Mutating a minibinder against an ArsR/SmtB family regulator

A lone arginine stands at the edge of a leucine-rich site on the target, a metalloregulator ArsR/SmtB family transcription factor from Actinomycetes. The binder is a 63-residue minibinder that lays two helices across this site.

Target sequence: MAAATHPSMESLNLPTVLHALADPIRLGLVRLLSDGEERAWGDLDAPIANSTLSYHLKVLRSAGITRTREEGKRCFVRLRNDDLEDRFPGLLTTTLTLASGSATGIAEVGLHSTKQ

Starting binder: MSKEEKYKYSKKQLKKHLFKLFKIFLKNAPPEQKEEFAKKMEKLYKQVMKIFEKEFKEELEKQ

Backbone model:
Amino acid sequence: MAAATHPSMESLNLPTVLHALADPIRLGLVRLLSDGEERAWGDLDAPIANSTLSYHLKVLRSAGITRTREEGKRCFVRLRNDDLEDRFPGLLTTTLTLASGSATGIAEVGLHSTKQ
Amino acid sequence: MSKEEKYKYSKKQLKKHLFKLFKIFLKNAPPEQKEEFAKKMEKLYKQVMKIFEKEFKEELEKQ
């Protein structure tokens, strides 16, 4: 099983991080993950097709905002909060503060119900 | 590309992404919330520019 590629903390690039955050879907994903919990890709409920969701998760990973763990055919994602705050103090925290309010430009990303 | 041209280009790209982010926060925002968002976005802008200036200055000193 191939390990997902993640940039080192030293290689994080401010314009790339901002580009990755500047999307309604990706902000919704980051907001969901801000509780620090690891989530399976299949549990993410976003108003987009699965292939588009995968694209957005890869953009976040390549920018160093998230870490993806592969386990068999399943992928799990977690926010790299500590790394981002170490590299760019205050950036993620201030962004999440803006995203946590009643902002309506951010996509609603949630978790699929596991009950029928 | 000169150091001055690299600075202007890098700054322009950074601002482009940052302002796109700001548009998302303001989309459909009620008027009573816009001043609060503007203050928080100004804080974010200042933080981003502070980081950018520090890192660009450090890169120049390595040259």

All structures and outcomes here are computed predictions, untested by experiment. Each trial mutates the best design so far and is compared with it. Target residues are always marked as such, and all others belong to the binder.

Q: In the first helix, L21 touches target A22 and L27; in the second, L44 touches target T94 and L98. By your best estimate, does L to F at both positions strengthen, weaken or preserve binding?

A: Weakens, by this estimate. Both rings reach further, to target T95 among others, but M41 leaves target L98 and Q47 shifts its hydrogen bond from target T94 to the target P89 backbone. The added bulk may displace the second helix.

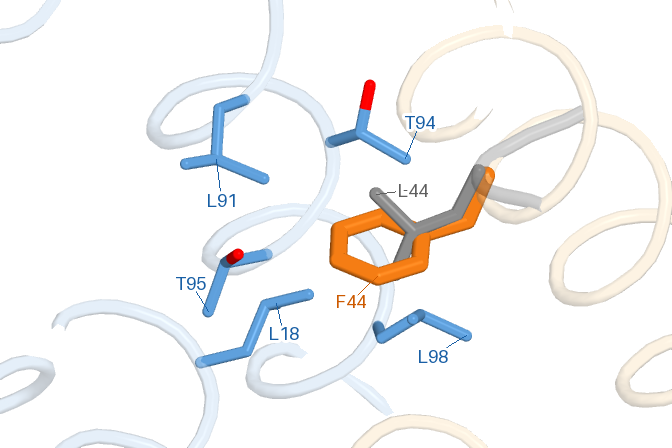
L to F at position 44 beside target L18, L91, T94, T95 and L98, with the old side chain gray, the new one orange and target residues blue. Throughout, dashed lines are the polar contacts of just the one model drawn; the discussion ignores those that don't recur across predictions.

Q: F25, in the first helix, nestles against target L27, L98, A99 and I106. True or false: F to M at position 25 is predicted to make a weaker binder.

A: True, it is predicted to be weaker. M25 loses target I106, and K40 loses target T97. A flexible methionine probably fills this hydrophobic hollow less well than a flat ring.

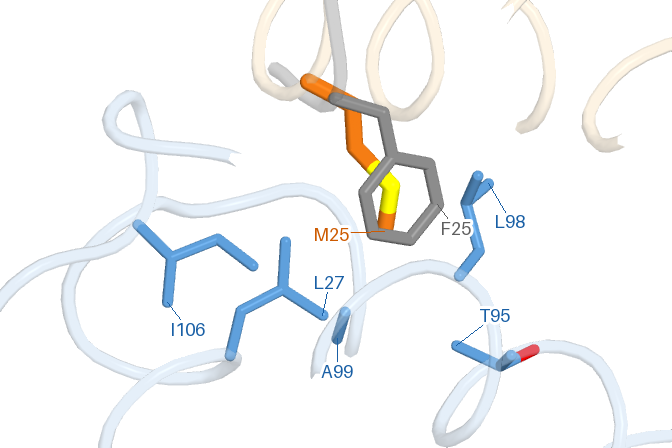
F to M at position 25, with target L27, L98, A99 and I106.

Q: L21 lies against target A22 and L27, and L44 against target T94 and L98. Briefly: L to Q at position 21 plus L to V at position 44, and predicted binding?

A: Impairs it greatly, and the model finds no reliable complex. A polar amide among nonpolar groups and a shortened side chain could each be responsible.

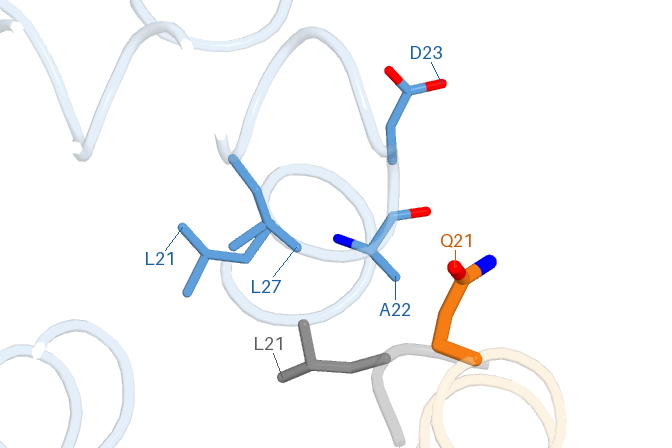
L to Q at position 21, overlaid on the earlier pose, with target L21, A22, D23 and L27.

Q: K20 touches target A22, while N28, in the loop, grazes target T104. Is the interaction likely to be reinforced by K to L at position 20 with N to L at position 28?

A: No, it is likely badly undermined, with no dependable placement of the binder. These peripheral positions may prefer polar side chains, though their sparse contacts do not explain so large a loss.

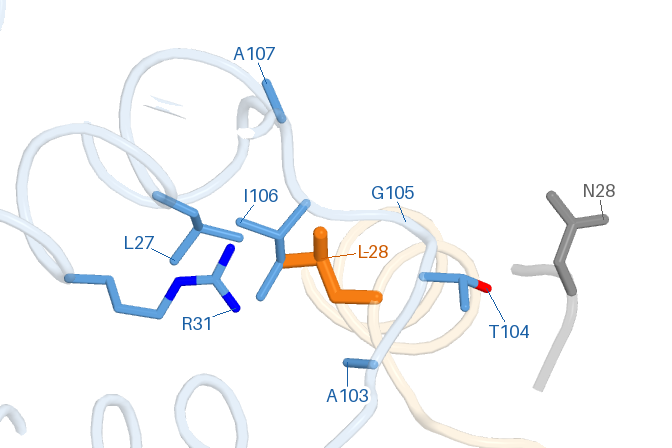
N to L at position 28, overlaid on the earlier pose, near target A103, T104, G105 and I106.

Q: H17, in the first helix, meets target P15, L18 and H19, and F25 meets target L27, L98, A99 and I106. Is the variant with H to S at position 17 and F to M at position 25 predicted to bind worse than the best design so far?

A: Yes, it is predicted to be worse. The small S17 keeps only target L18, and M25 trades target A99 and I106 for T95. Since M25 is unfavorable alone, the serine's share is unclear.

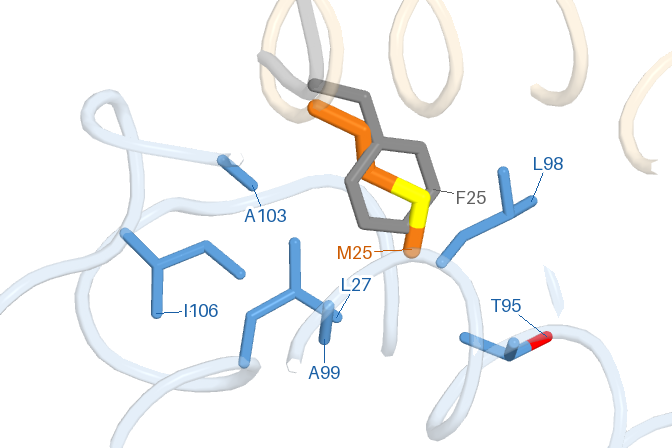
F to M at position 25, with target L27, T95, L98, A99 and I106.

Q: N28 makes only glancing contact with target T104. Does N to Q at position 28 leave predicted binding unchanged?

A: No, predicted binding goes down. Q28 brushes target A103 and T104, and P30 gains target A103. These contacts do not explain the decline; asparagine may simply suit the loop's shape better.

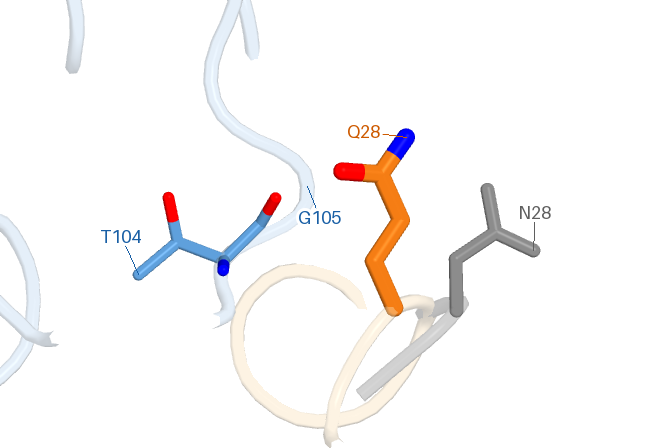
N to Q at position 28, with target T104 and G105.

Q: L44 rests on target T94 and L98, and E55, late in the second helix, forms a salt bridge with target R87. Would you estimate that L to K at position 44 with E to D at position 55 strengthens, weakens or preserves binding?

A: Weakens it sharply, by this estimate, and the binder's position becomes uncertain. Burying lysine's charge is a plausible cause, though the shorter aspartate may contribute.

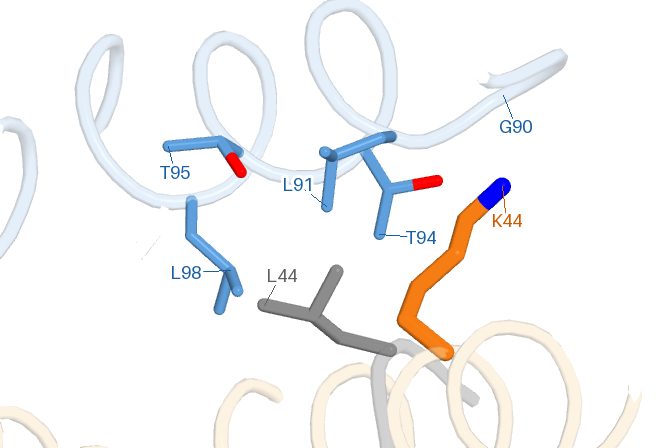
L to K at position 44, overlaid on the earlier pose, with target L91, T94, T95 and L98.

Q: I24, near the end of the first helix, contacts target A22, D23, P24, L27 and G105. True or false: I to V at position 24 makes a weaker binder in the model.

A: False, the modelled binding is stronger, and V24 is carried forward. It gives up target G105, while binder L21 now reaches target L21. Q33 loses its hydrogen bond to target S102, and Q47 switches from target T94 to the target P89 backbone. The smaller side chain may let the helix settle more snugly.

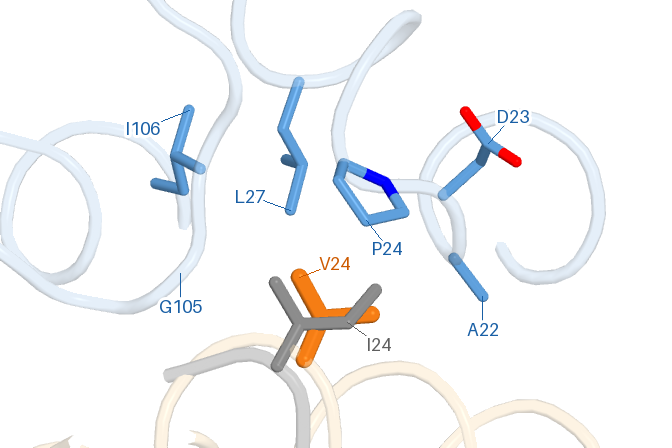
I to V at position 24, with target A22, D23, P24, L27 and G105.

Q: In the second helix, F37 skims target L98, and K40 lies along target T97 and L98. Briefly: F to I at position 37 plus K to Q at position 40, and predicted binding?

A: Improves it, and both mutations are kept. The new residues touch what the old ones did, but L44 gains target L91 and Q47 returns to target T94, while V24 loses target A22 and D23. The helix may sit better with less bulk or less charge here; neither mutation is isolated.

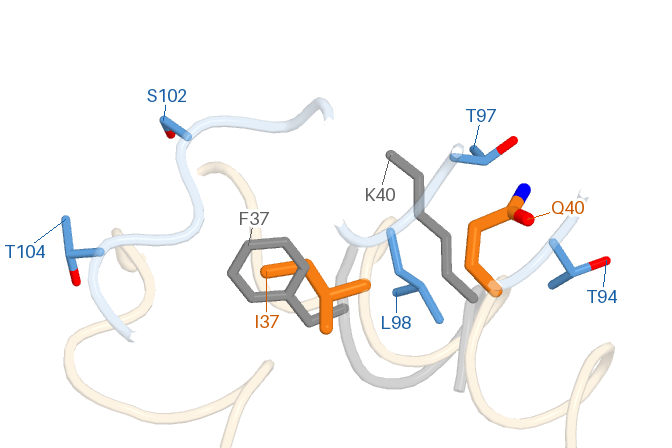
F to I at position 37 and K to Q at position 40, with target T94, T97 and L98.

Q: In the best design so far, Q33 hydrogen-bonds to the side chain and backbone of target S102. Is the interaction likely to be reinforced by Q to S at position 33?

A: No, it is likely left about as is, and Q33 stays. S33 hardly reaches target S102, while F25 picks up target A103. Hydrogen bonds at the rim probably add little, because water can replace them.

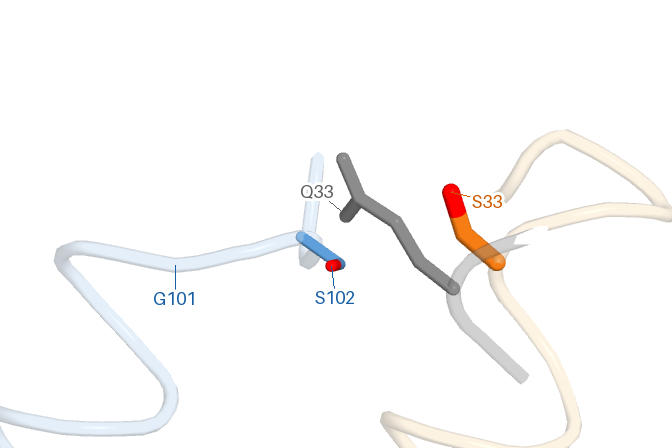
Q to S at position 33, with target G101 and S102.

Q: F25 sits among target L27, L98, A99 and I106. In the loop, K27 touches target G105 and makes a backbone hydrogen bond to target T104. Is the variant with F to K at position 25 and K to F at position 27 a worse predicted binder than the best design so far?

A: Yes, the prediction is far worse, with no trustworthy binding arrangement. The swap preserves composition but presumably offers a charge to the hydrophobic hollow and strands the ring at the edge.

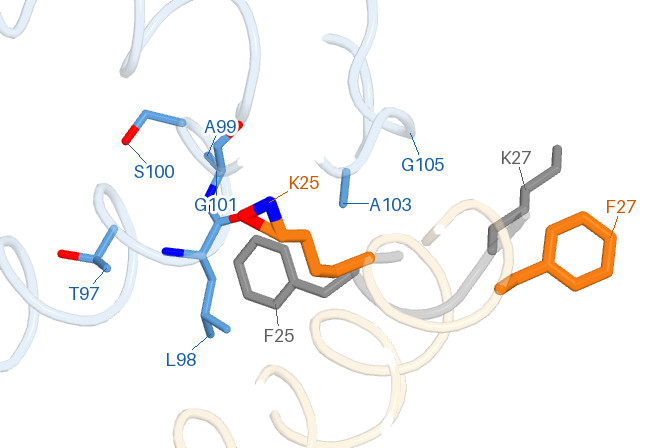
F to K at position 25 and K to F at position 27, with target L98, A99, A103 and G105.

Q: Q47, in the second helix, lies on target G90 and hydrogen-bonds to target T94. Does Q to S at position 47 leave modelled binding unchanged?

A: No, modelled binding goes down. S47 only brushes target P89 and T94. Serine is probably too short to cover the surface around target G90.

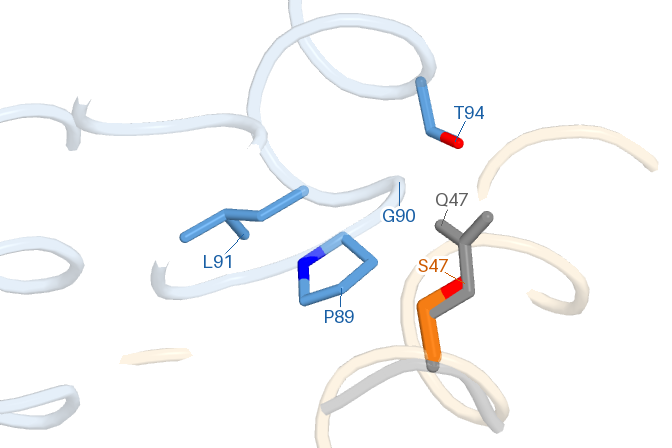
Q to S at position 47, with target P89, G90 and T94.

Q: Binder L21 contacts target L21, A22 and L27, and V48 contacts target L18. What is your estimate for L to A at position 21 with V to I at position 48: stronger, weaker or preserved binding?

A: Much weaker, by this estimate, and no convincing complex emerges. Alanine likely leaves a central cavity, although crowding by isoleucine cannot be excluded.

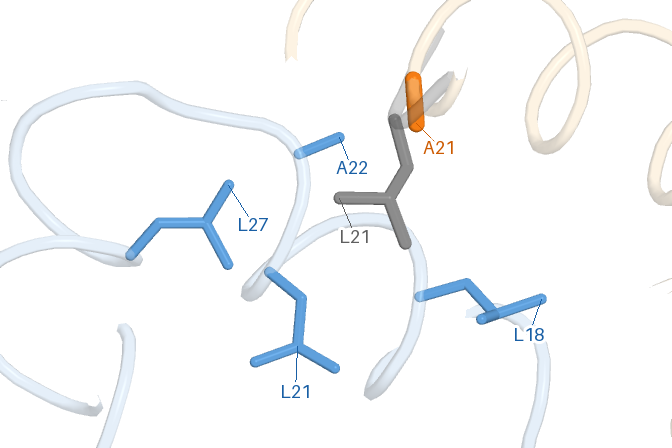
L to A at position 21, overlaid on the earlier pose, with target L18, L21, A22 and L27.

Q: Binder L14, in the first helix, meets target L14, P15 and L18, and Q40 meets target T97 and L98. True or false: L to F at position 14 with Q to K at position 40 weakens predicted binding.

A: True, it is predicted to be much weaker. F14 retains only target L18. K40 keeps the same neighbors, but K43 and Q47 lose their links to target T94, and L44 loses target L91. The ring may fit poorly, and the restored lysine may unsettle the second helix.

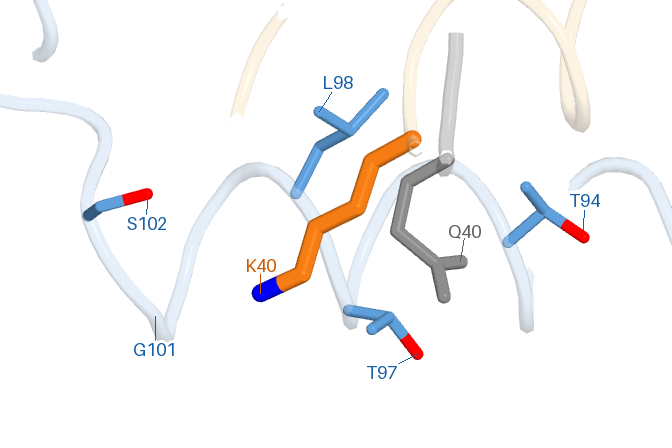
Q to K at position 40, with target T94, T97 and L98.

Q: Binder L14 rests against target L14, P15 and L18, and E55 pairs with target R87. Briefly: L to N at position 14 plus E to Q at position 55, and predicted binding?

A: Improves it, and both mutations carry forward. N14 keeps the leucine's partners. Q55 replaces the salt bridge with a hydrogen bond to the target R87 backbone and lies against target R87 and F88, while I51 gains target P89. A closer fit may outweigh an exposed charge pair, but the credit cannot be divided between the mutations.

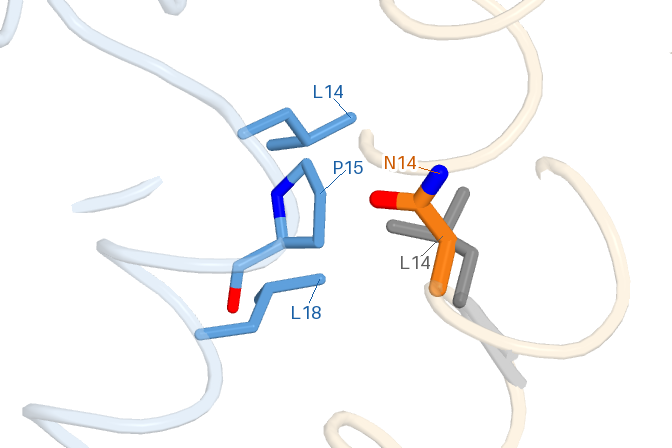
L to N at position 14, with target L14, P15 and L18.

Q: N14 touches target L14, P15 and L18, and F25 touches target L27, L98, A99 and I106. Is the interaction likely to be reinforced by N to L at position 14 with F to W at position 25?

A: No, it is likely severely undermined, and the model cannot place the binder with confidence. Earlier designs accommodate leucine at position 14, so an oversized tryptophan is the likelier cause.

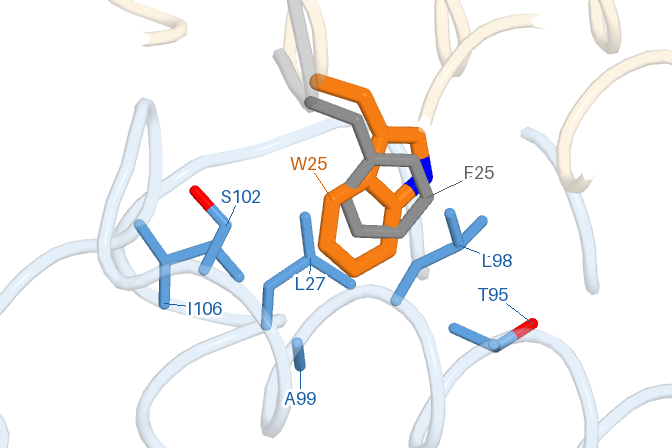
F to W at position 25, with target L27, L98, A99 and I106.

Q: V24 contacts target P24 and L27, while Q47 covers target G90 and hydrogen-bonds to target T94. Is the variant with V to I at position 24 and Q to L at position 47 predicted to bind worse than the best design so far?

A: No, it is predicted to be about equivalent, and is not adopted. I24 regains target A22, D23 and G105, and L47 covers target G90 without the hydrogen bond. L44 gains target L98 but loses target L91, binder L21 loses target L21, and I51 loses target P89. The effects may cancel, and reach may matter more than hydrogen bonding at position 47.

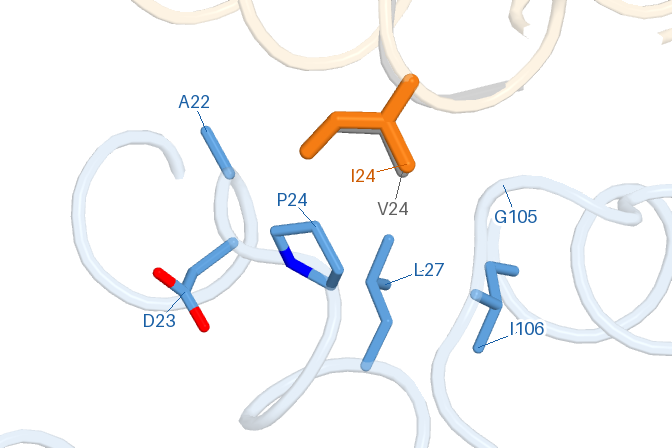
V to I at position 24, with target A22, D23, P24, L27 and G105.

The best design overall carries N14, V24, I37, Q40 and Q55. It is predicted to bind far better than the start, with a confidently modelled interface.

Final binder: MSKEEKYKYSKKQNKKHLFKLFKVFLKNAPPEQKEEIAKQMEKLYKQVMKIFEKQFKEELEKQ

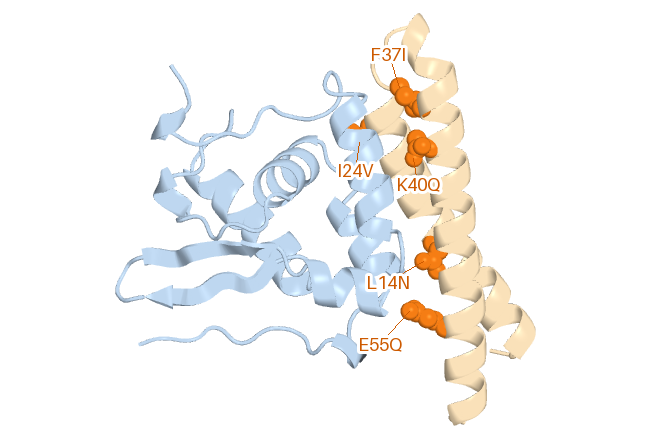
The final complex, with the target pale blue, the binder pale orange and side chains that differ from the start as orange spheres.

The predictions favor a hydrophobic center with closely matched side-chain sizes. Position 25 wants phenylalanine against target L27, L98, A99 and I106. Leucine suits position 21, by target L21, A22 and L27, and position 44, by target L91 and T94, although these are only tested in paired mutations. Valine is favored at position 24, against target P24 and L27. The unchanged H17, M41, V48 and I51 complete the packing.

Around that center, the predictions favor neutral amides: N14 near target P15, N28 by target T104, Q40 along target T97 and L98, Q47 over target G90, and Q55 against target R87 and F88. The gains come in pairs, N14 with Q55 and Q40 with I37. Neither the salt bridge to target R87 nor the hydrogen bonds to target S102 appear essential. The predictions argue against charged, polar or undersized residues in the center, larger rings at positions 14, 21, 25 and 44, serine at position 47, and replacing the loop's asparagine.